A lysine in one of the target's strands set much of the character of this site: its positive charge sat beside a hydrophobic helix, so a binder had to satisfy both. The target was a DUF3558 domain-containing protein from Amycolatopsis, and the sequence used may be one domain of it. The binder was a nanobody. Each mutant was compared with the incumbent, the best design up to that point. None of the structures or effects described here has been measured; all are predictions from computation.

Target sequence: MDPCSLLDPADRSTAGLNVLGVAKEINGARACDWTVPATFGVTITVDERNGLADLEVARKTATKTKVGGRDALKVADKKAADGTCAVLLGMGEKASVQIDVSNTNFTDTPLACERAVTVAGLAEPKLP

Starting nanobody sequence: EVQLVESGGGLVQAGGSLRLSCVASGISIINQPMAWYRQPPGNERDWVATIIPDKPTYADSVKGRFTVSRDNAKNTLYLQMNSLEPEDTATYYCWDMVYDIWGQGTLVTVSS

Predicted complex (target, then binder):
């Protein structure tokens, strides 16, 4: 699955991503990165080998949630207040998608979460 | 203090229509990812619809019958329910997906 295909042009406009995605690899997983200069960045990583239950990330900062009918985790370290938020979407028991948002204004974690949930909701209908 | 308050539920005959409202206070929901869920009697909450921010998606069981929308001037989310069926009987909840805030719910009963 190509992570850059998870946001079509209309989705990118809705998410404020008026930039082209850059394909990359993170720890052996395919990813796509969108960087809006001086504003924020979004990375979508597709993990075809680990479902939500398999991930070690952020148990103490993770909240169970839903995106549509799909199980998800929202991950933010509100104590660190670093302007980042992630949403992890399940793709069955053995795969997942991670959306990471990082704001250049490091004090606004709620905005990072708004952006992460927005991107997750736009990408989710494209997942099996 | 942040609250979501649903209203507009009630008793309606099959084939009828209702419009549910969800009024937010203490936060702006104007651009927030928002959702509607429902809990049928004796069952778990089921997803009904999501709007992010202007793009709605719907559960298959309600597509073509239900429409989610918002009124920015009133800080209010709506669920228009048409062609209601007895299986739509449930308590309906709105949900702010960013802050994880649920309303108290409004009961919809659809009689045959």
């Amino acid at each position: 699955m190509d992570p850059c295909s998870l946001l079509d042009p209309a989705d990118r406009s809705t998410a404020g991503l008026n930039v082209l995605g850059v394909a990359k690899e993170i720890n052996g997983a395919r990813a796509c990165d969108w960087t809006v200069p001086a504003t924020f960045g979004v990375t979508i990583t597709v993990d075809e080998r680990n479902g939500l239950a398999d991930l070690e990330v952020a148990r103490k900062t993770a909240t169970k949630t839903k995106v549509g009918g799909r199980d998800a985790l929202k991950v933010a370290d509100k104590k660190a207040a670093d302007g980042t938020c992630a949403v992890l979407l399940g793709m069955g028991e053995k795969a997942s998608v991670q959306i990471d948002v990082s704001n250049t204004n490091f004090t606004d974690t709620p905005l990072a979460c708004e952006r992460a949930v927005t991107v997750a909701g736009l990408a989710e209908p494209k997942l099996p | 203090e942040v609250q979501l308050v649903e209203s507009g539920g009630g008793l309606v005959q099959a084939g009828g229509s209702l419009r549910l409202s969800c009024v937010a206070s203490g936060i702006s929901i104007i651009n927030q990812p928002m959702a509607w869920y429902r809990q049928p009697p004796g069952n778990e909450r089921d997803w009904v619809a999501t709007i992010i921010p202007d793009k709605p998606t719907y559960a298959d069981s309600v597509k073509g019958r239900f429409t989610v929308s918002r009124d920015n001037a009133k800080n209010t989310l709506y669920l228009q329910m048409n062609s209601l069926e007895p299986e739509d009987t449930a308590t309906y909840y709105c949900w702010d997906m960013v802050y994880d805030i649920w309303g108290q719910g409004t009961l919809v009963t659809v009689s045959s």

Residues are numbered sequentially along each chain as shown. The lysine is target K74. In the starting model, binder D100 in CDR3 formed a salt bridge with it, and the backbones of M97 and V98 hydrogen-bonded to it. V98 also lay against target C113 and E114, while P33 in CDR1 and M97 met target V117. In CDR2, I52 contacted target T118 and G121, P53 contacted T14, and K55 paired with D11. Framework residue W47 covered target G68 and G69, W95 rested on K66, and the Y37 side chain hydrogen-bonded to the backbone of G68.

## D100K

D100K replaced the CDR3 aspartate, which formed the salt bridge with target K74, with a lysine. The mutant ranked far worse than the incumbent, and the starting design was retained. The model did not settle on a placement for K100, so its contacts could not be read. The likely reason is charge: a second lysine would repel K74 where an aspartate had attracted it.

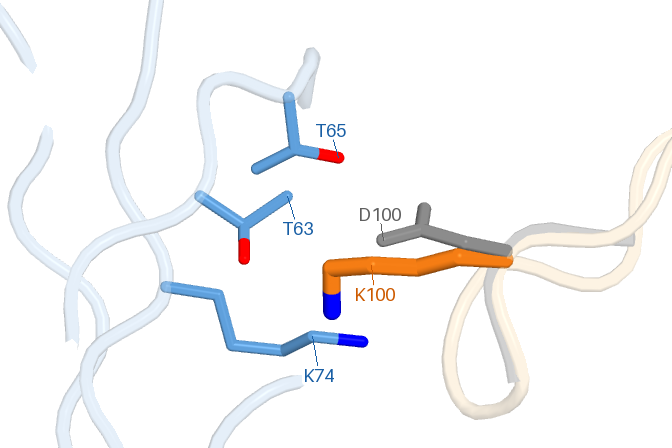
D100K at target T63, T65 and K74, with the mutant laid onto the earlier design's pose: old side chain gray, new one orange, target residues blue. The close-ups each come from a single predicted structure, whose polar contacts are dashed; a bond that most other predictions lack is treated as absent in the text.

## P33Y/P53L/V98T/Y99H

This mutant changed two loops and CDR1 at once. P33 touched target V117, P53 touched T14, and V98 lay against C113 and E114 while its backbone bonded to K74. Y99, in CDR3, had only a slight contact with P110. Together the four mutations were predicted to be highly damaging, and the incumbent stood. No reliable contacts emerged for any of the new residues. The result does not show which mutation was responsible.

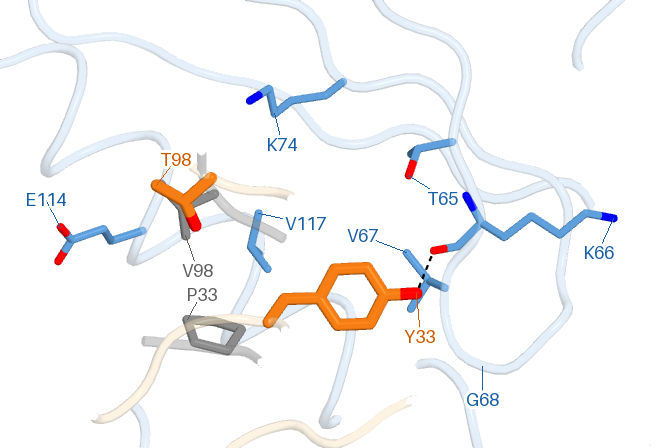
V98T and P33Y, near target K74, E114 and V117.

## P33E/I52N/P53Q/V98R

Here four residues that touched the target, three of them on its helices, became polar or charged. P33 met target V117, I52 met T118 and G121, P53 met T14, and V98 met C113 and E114. Predicted binding was far weaker, so none of the mutations was carried forward. The new side chains had no dependable position in the model. Placing polar groups against a largely nonpolar surface may have contributed, but the shares of the individual mutations cannot be separated.

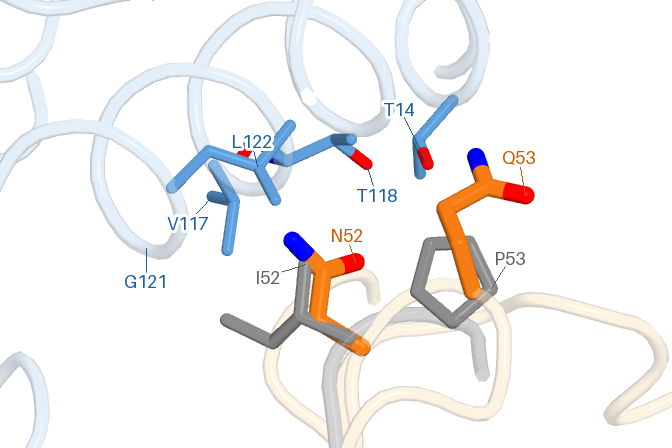
I52N and P53Q at target T14, T118 and G121, with the mutant laid onto the earlier design's pose.

## V98F

V98F tested a larger hydrophobic residue alone at the CDR3 position that touched target C113 and E114 and bonded to K74 through its backbone. The mutant was predicted to bind far worse, and the incumbent was unchanged. F98 could not be placed with confidence. Because the mutation kept the hydrophobic character, size is the more likely problem: the space occupied by valine may not admit a phenyl ring.

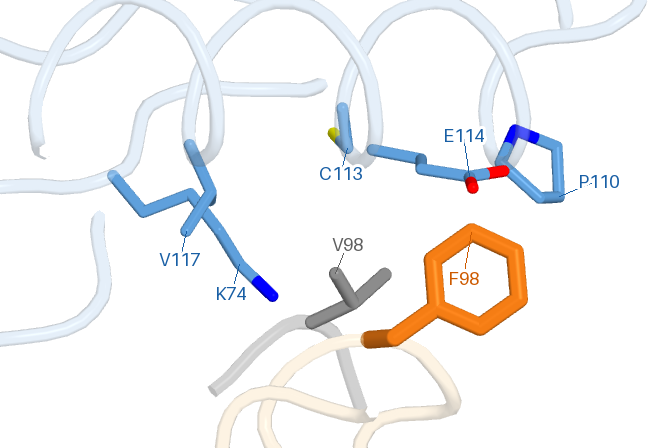
V98F beside target K74, P110, C113 and E114.

## P33K

P33K changed only the CDR1 proline that rested against target V117. This single mutation was predicted to weaken binding severely, and P33 was kept. The model offered no trustworthy contacts for K33. A plausible reason is that a charged side chain is poorly suited to a position facing a valine.

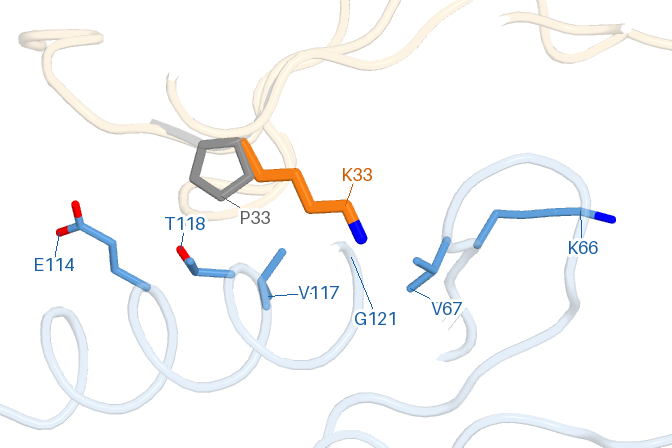
P33K at target V117 and its neighbors, with the mutant laid onto the earlier design's pose.

## N31L/Q32R/P33L/T57S

Three neighboring CDR1 residues and one in CDR2 were mutated together. N31 and Q32 each made only light contact with target E114, P33 rested against V117, and T57 was at the edge of P125. The mutant ranked far worse, leaving the incumbent in place. None of the four new residues had a readable contact. P33L retained a hydrophobic side chain opposite V117, but its own effect cannot be isolated from the other three.

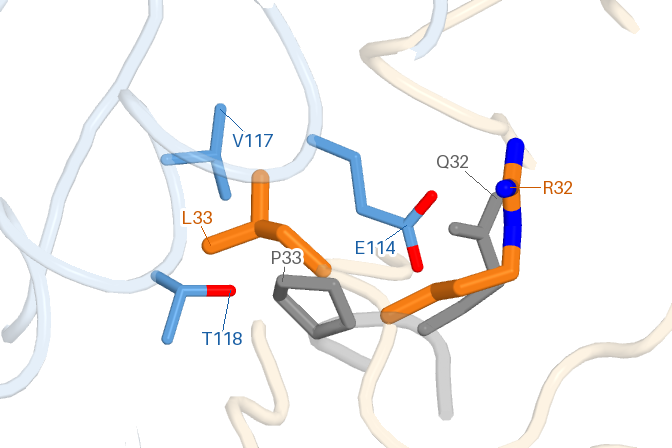
P33L and Q32R near target E114, V117 and T118.

## D100E

D100E returned to the residue that formed the salt bridge with target K74, this time keeping its negative charge and lengthening the side chain. The mutant was predicted to bind better than the incumbent and replaced it, so D100E was carried forward. E100 formed salt bridges with both K74 and K78, hydrogen-bonded to T63, and lay against T63 and K74. Elsewhere, M97 gained a contact with T65. The extra length of glutamate probably let one acidic group serve two lysines.

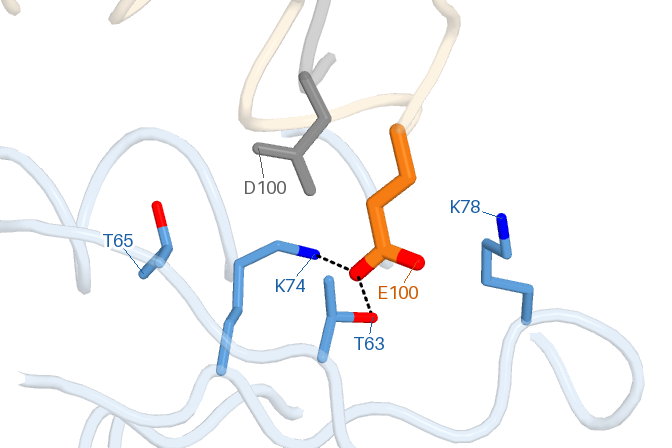
D100E with target T63, K74 and K78.

## T57F

In the D100E design, CDR2 residue T57 rested on target G68. T57F put a large aromatic ring there. The mutant ranked worse, and T57 was retained. F57 moved to P125 as the whole pose shifted. Y37 regained its side-chain hydrogen bond to the backbone of G68, W47 gained contact with G68, and I52 with T118. In exchange, W47 lost K66, and I52 lost V67 and V117. The lost contacts may have outweighed the new ones, although the contacts alone do not settle this.

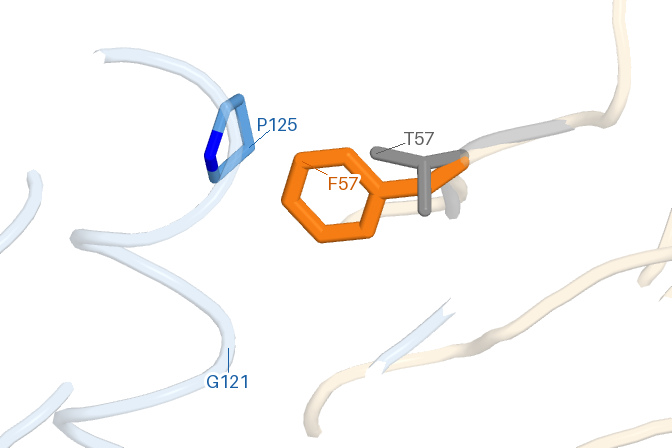
T57F near target G121 and P125, with the old binder laid onto the new pose.

## P53F

P53F enlarged a CDR2 residue that, in the incumbent, had only a faint contact with target T118. Predicted binding was essentially unchanged, so the mutation was tolerated but not adopted. F53 lay against T14. That extra contact brought no predicted benefit, and the model gives no clear reason why.

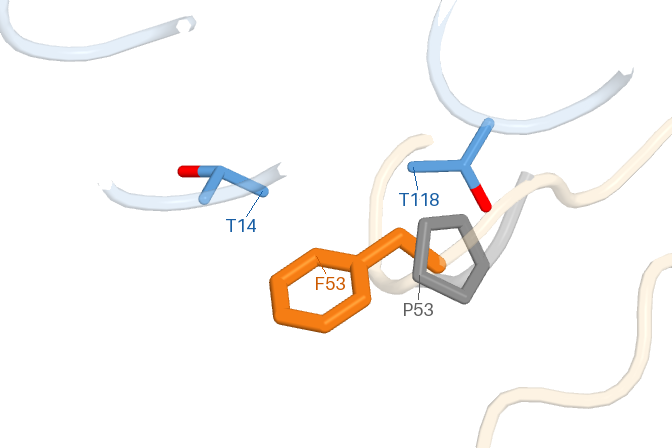
P53F near target T14 and T118.

## T50L/T57N/Y99F/E100P

This mutant combined two CDR2 mutations with two in CDR3. T50 lightly touched target K66, and T57 rested on G68. Y99 met P110 and hydrogen-bonded to K78 through its backbone, while E100 held T63, K74 and K78. The combination was predicted to bind far worse, and the incumbent remained. The new residues had no stable placement. E100P removed the acidic group facing the lysines, which probably mattered, but three other mutations came with it.

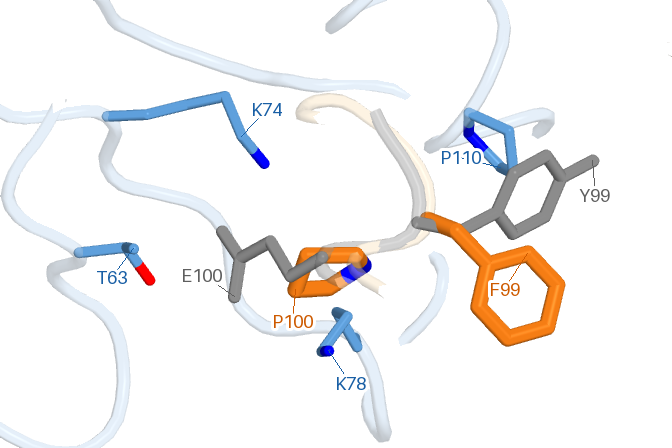
E100P and Y99F at target T63, K74, K78 and P110, with the mutant laid onto the earlier design's pose.

## N31R

N31R introduced a positive charge in CDR1, where N31 was just within reach of target E114. The mutant ranked about level with the incumbent, and N31 was kept. R31 still made only a marginal contact with E114. Opposite charges could in principle have attracted, but no salt bridge appeared in the model.

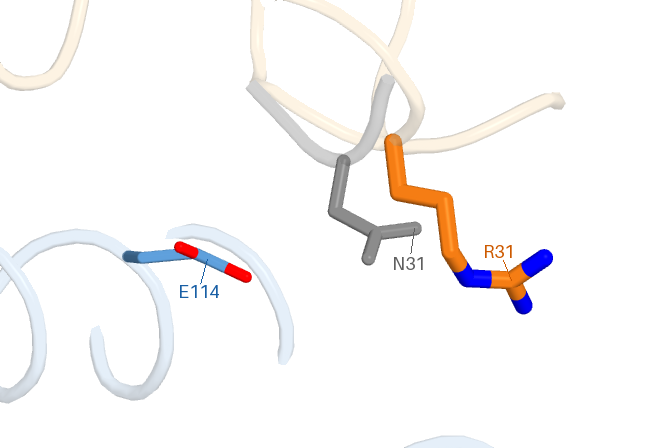
N31R near target E114.

## I52N

I52N tested alone a mutation seen earlier in a group. I52, in CDR2, contacted target V67, V117 and G121. The mutation was predicted to be severely damaging, and I52 stayed. N52 had no settled contacts. Polarity is the likely cause: asparagine is a poor substitute for isoleucine between two valines.

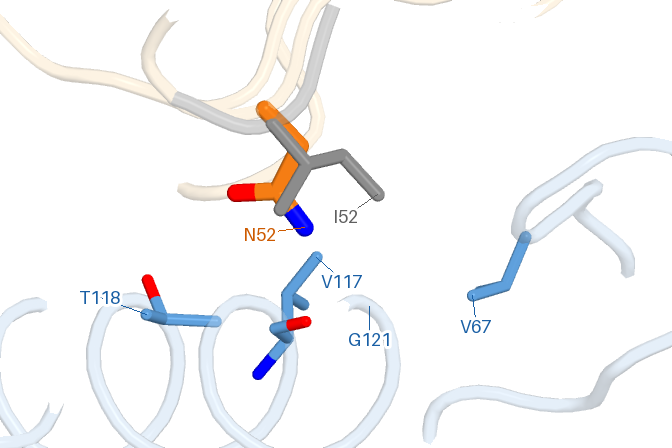
I52N at target V67, V117 and G121, with the mutant laid onto the earlier design's pose.

## P53A

P53A shrank the CDR2 residue whose only contact was a slight one with target T118. It was predicted to strengthen binding, and the mutant became the incumbent, now carrying D100E and P53A. A53 made an equally slight contact, with T14 instead. The contacts do not explain the gain.

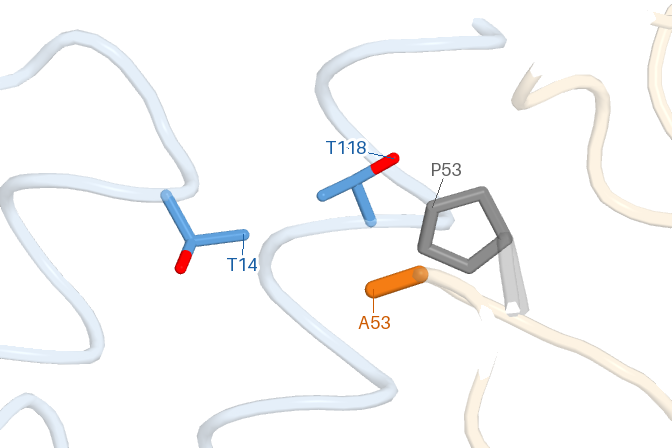
P53A near target T14 and T118.

## E100Y

E100Y replaced the CDR3 glutamate that held target T63, K74 and K78 with a large aromatic residue. The mutant ranked far worse, and E100 was retained. Y100 found no dependable position. Tyrosine lacks the negative charge that paired with both lysines, which probably accounts for much of the loss.

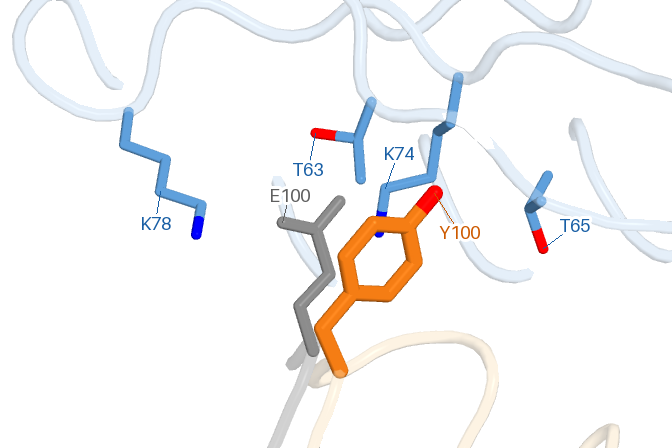
E100Y with target T63, T65, K74 and K78.

## Q32V/P56L/T57F/M97Y

This mutant joined one CDR1, two CDR2 and one CDR3 mutation. Q32 grazed target E114, P56 had no steady contact, T57 rested on G68, and M97 lay against T65 and V117. Together the mutations were predicted to be advantageous, and all four were carried forward. The Y97 side chain hydrogen-bonded to the backbone of K66, its own backbone bonded to K74, and it kept V117. F57 spanned G68, G121 and P125, and K55 reached L122. V32 and L56 changed little in contact. V98 lost C113, and E100 lost its packing against K78. Y97, both polar and aromatic, may have suited this mixed surface, but the gain belongs to the group.

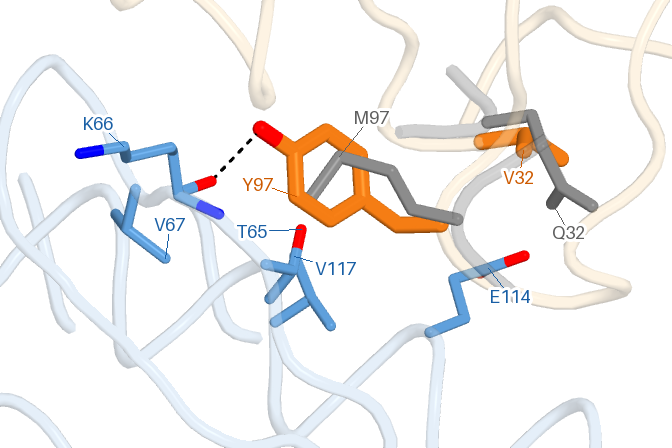
M97Y and Q32V near target K66, E114 and V117.

## I30K

I30K changed a CDR1 residue that had no steady target contact. Predicted binding was about the same, and I30 was kept. K30 likewise had no steady contact, consistent with a position outside the interface.

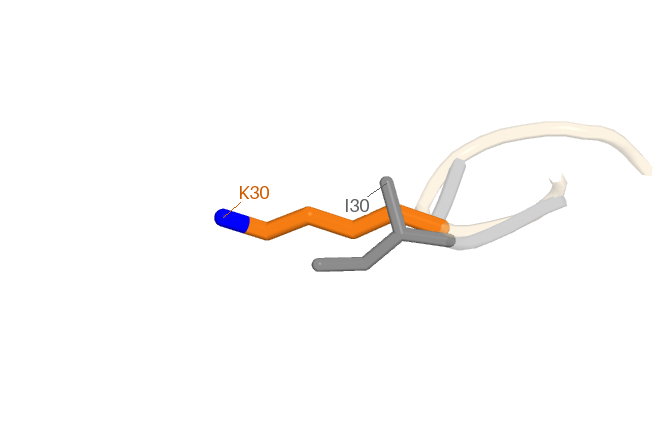
I30K, with no target residue close enough to be drawn.

## Final design and what the target favors

The best design carried Q32V, P53A, P56L, T57F, M97Y and D100E, and was predicted to bind far better than the starting nanobody.

Final nanobody sequence: EVQLVESGGGLVQAGGSLRLSCVASGISIINVPMAWYRQPPGNERDWVATIIADKLFYADSVKGRFTVSRDNAKNTLYLQMNSLEPEDTATYYCWDYVYEIWGQGTLVTVSS

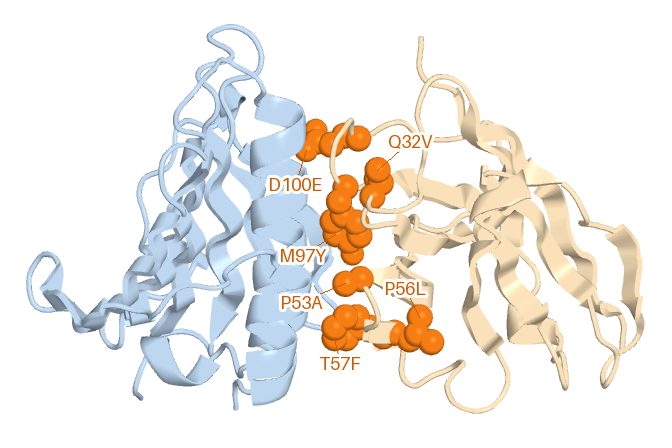
The whole final complex, with the target pale blue, the binder pale orange, and the side chains that differ from the start shown as orange spheres.

The predictions favor an acidic side chain at binder position 100, facing target K74 and K78. Glutamate was preferred to aspartate, while lysine and tyrosine were each strongly disfavored when tested alone.

Against the hydrophobic part of the site, around V67, V117 and G121, they favor isoleucine at position 52 and proline at 33. Asparagine at 52 and lysine at 33 should be avoided. Valine suited position 98, where phenylalanine alone was costly; threonine and arginine there failed only within groups.

Position 53 seems to prefer a small residue: alanine ranked better than proline, whereas phenylalanine merely matched it. Tyrosine at 97 and phenylalanine at 57 belong to a favorable combination, but phenylalanine at 57 ranked worse when introduced alone in an earlier design, so its value may depend on its partners. Positions 30 and 31 each tolerated a positive charge without predicted gain, making them less promising places to seek affinity.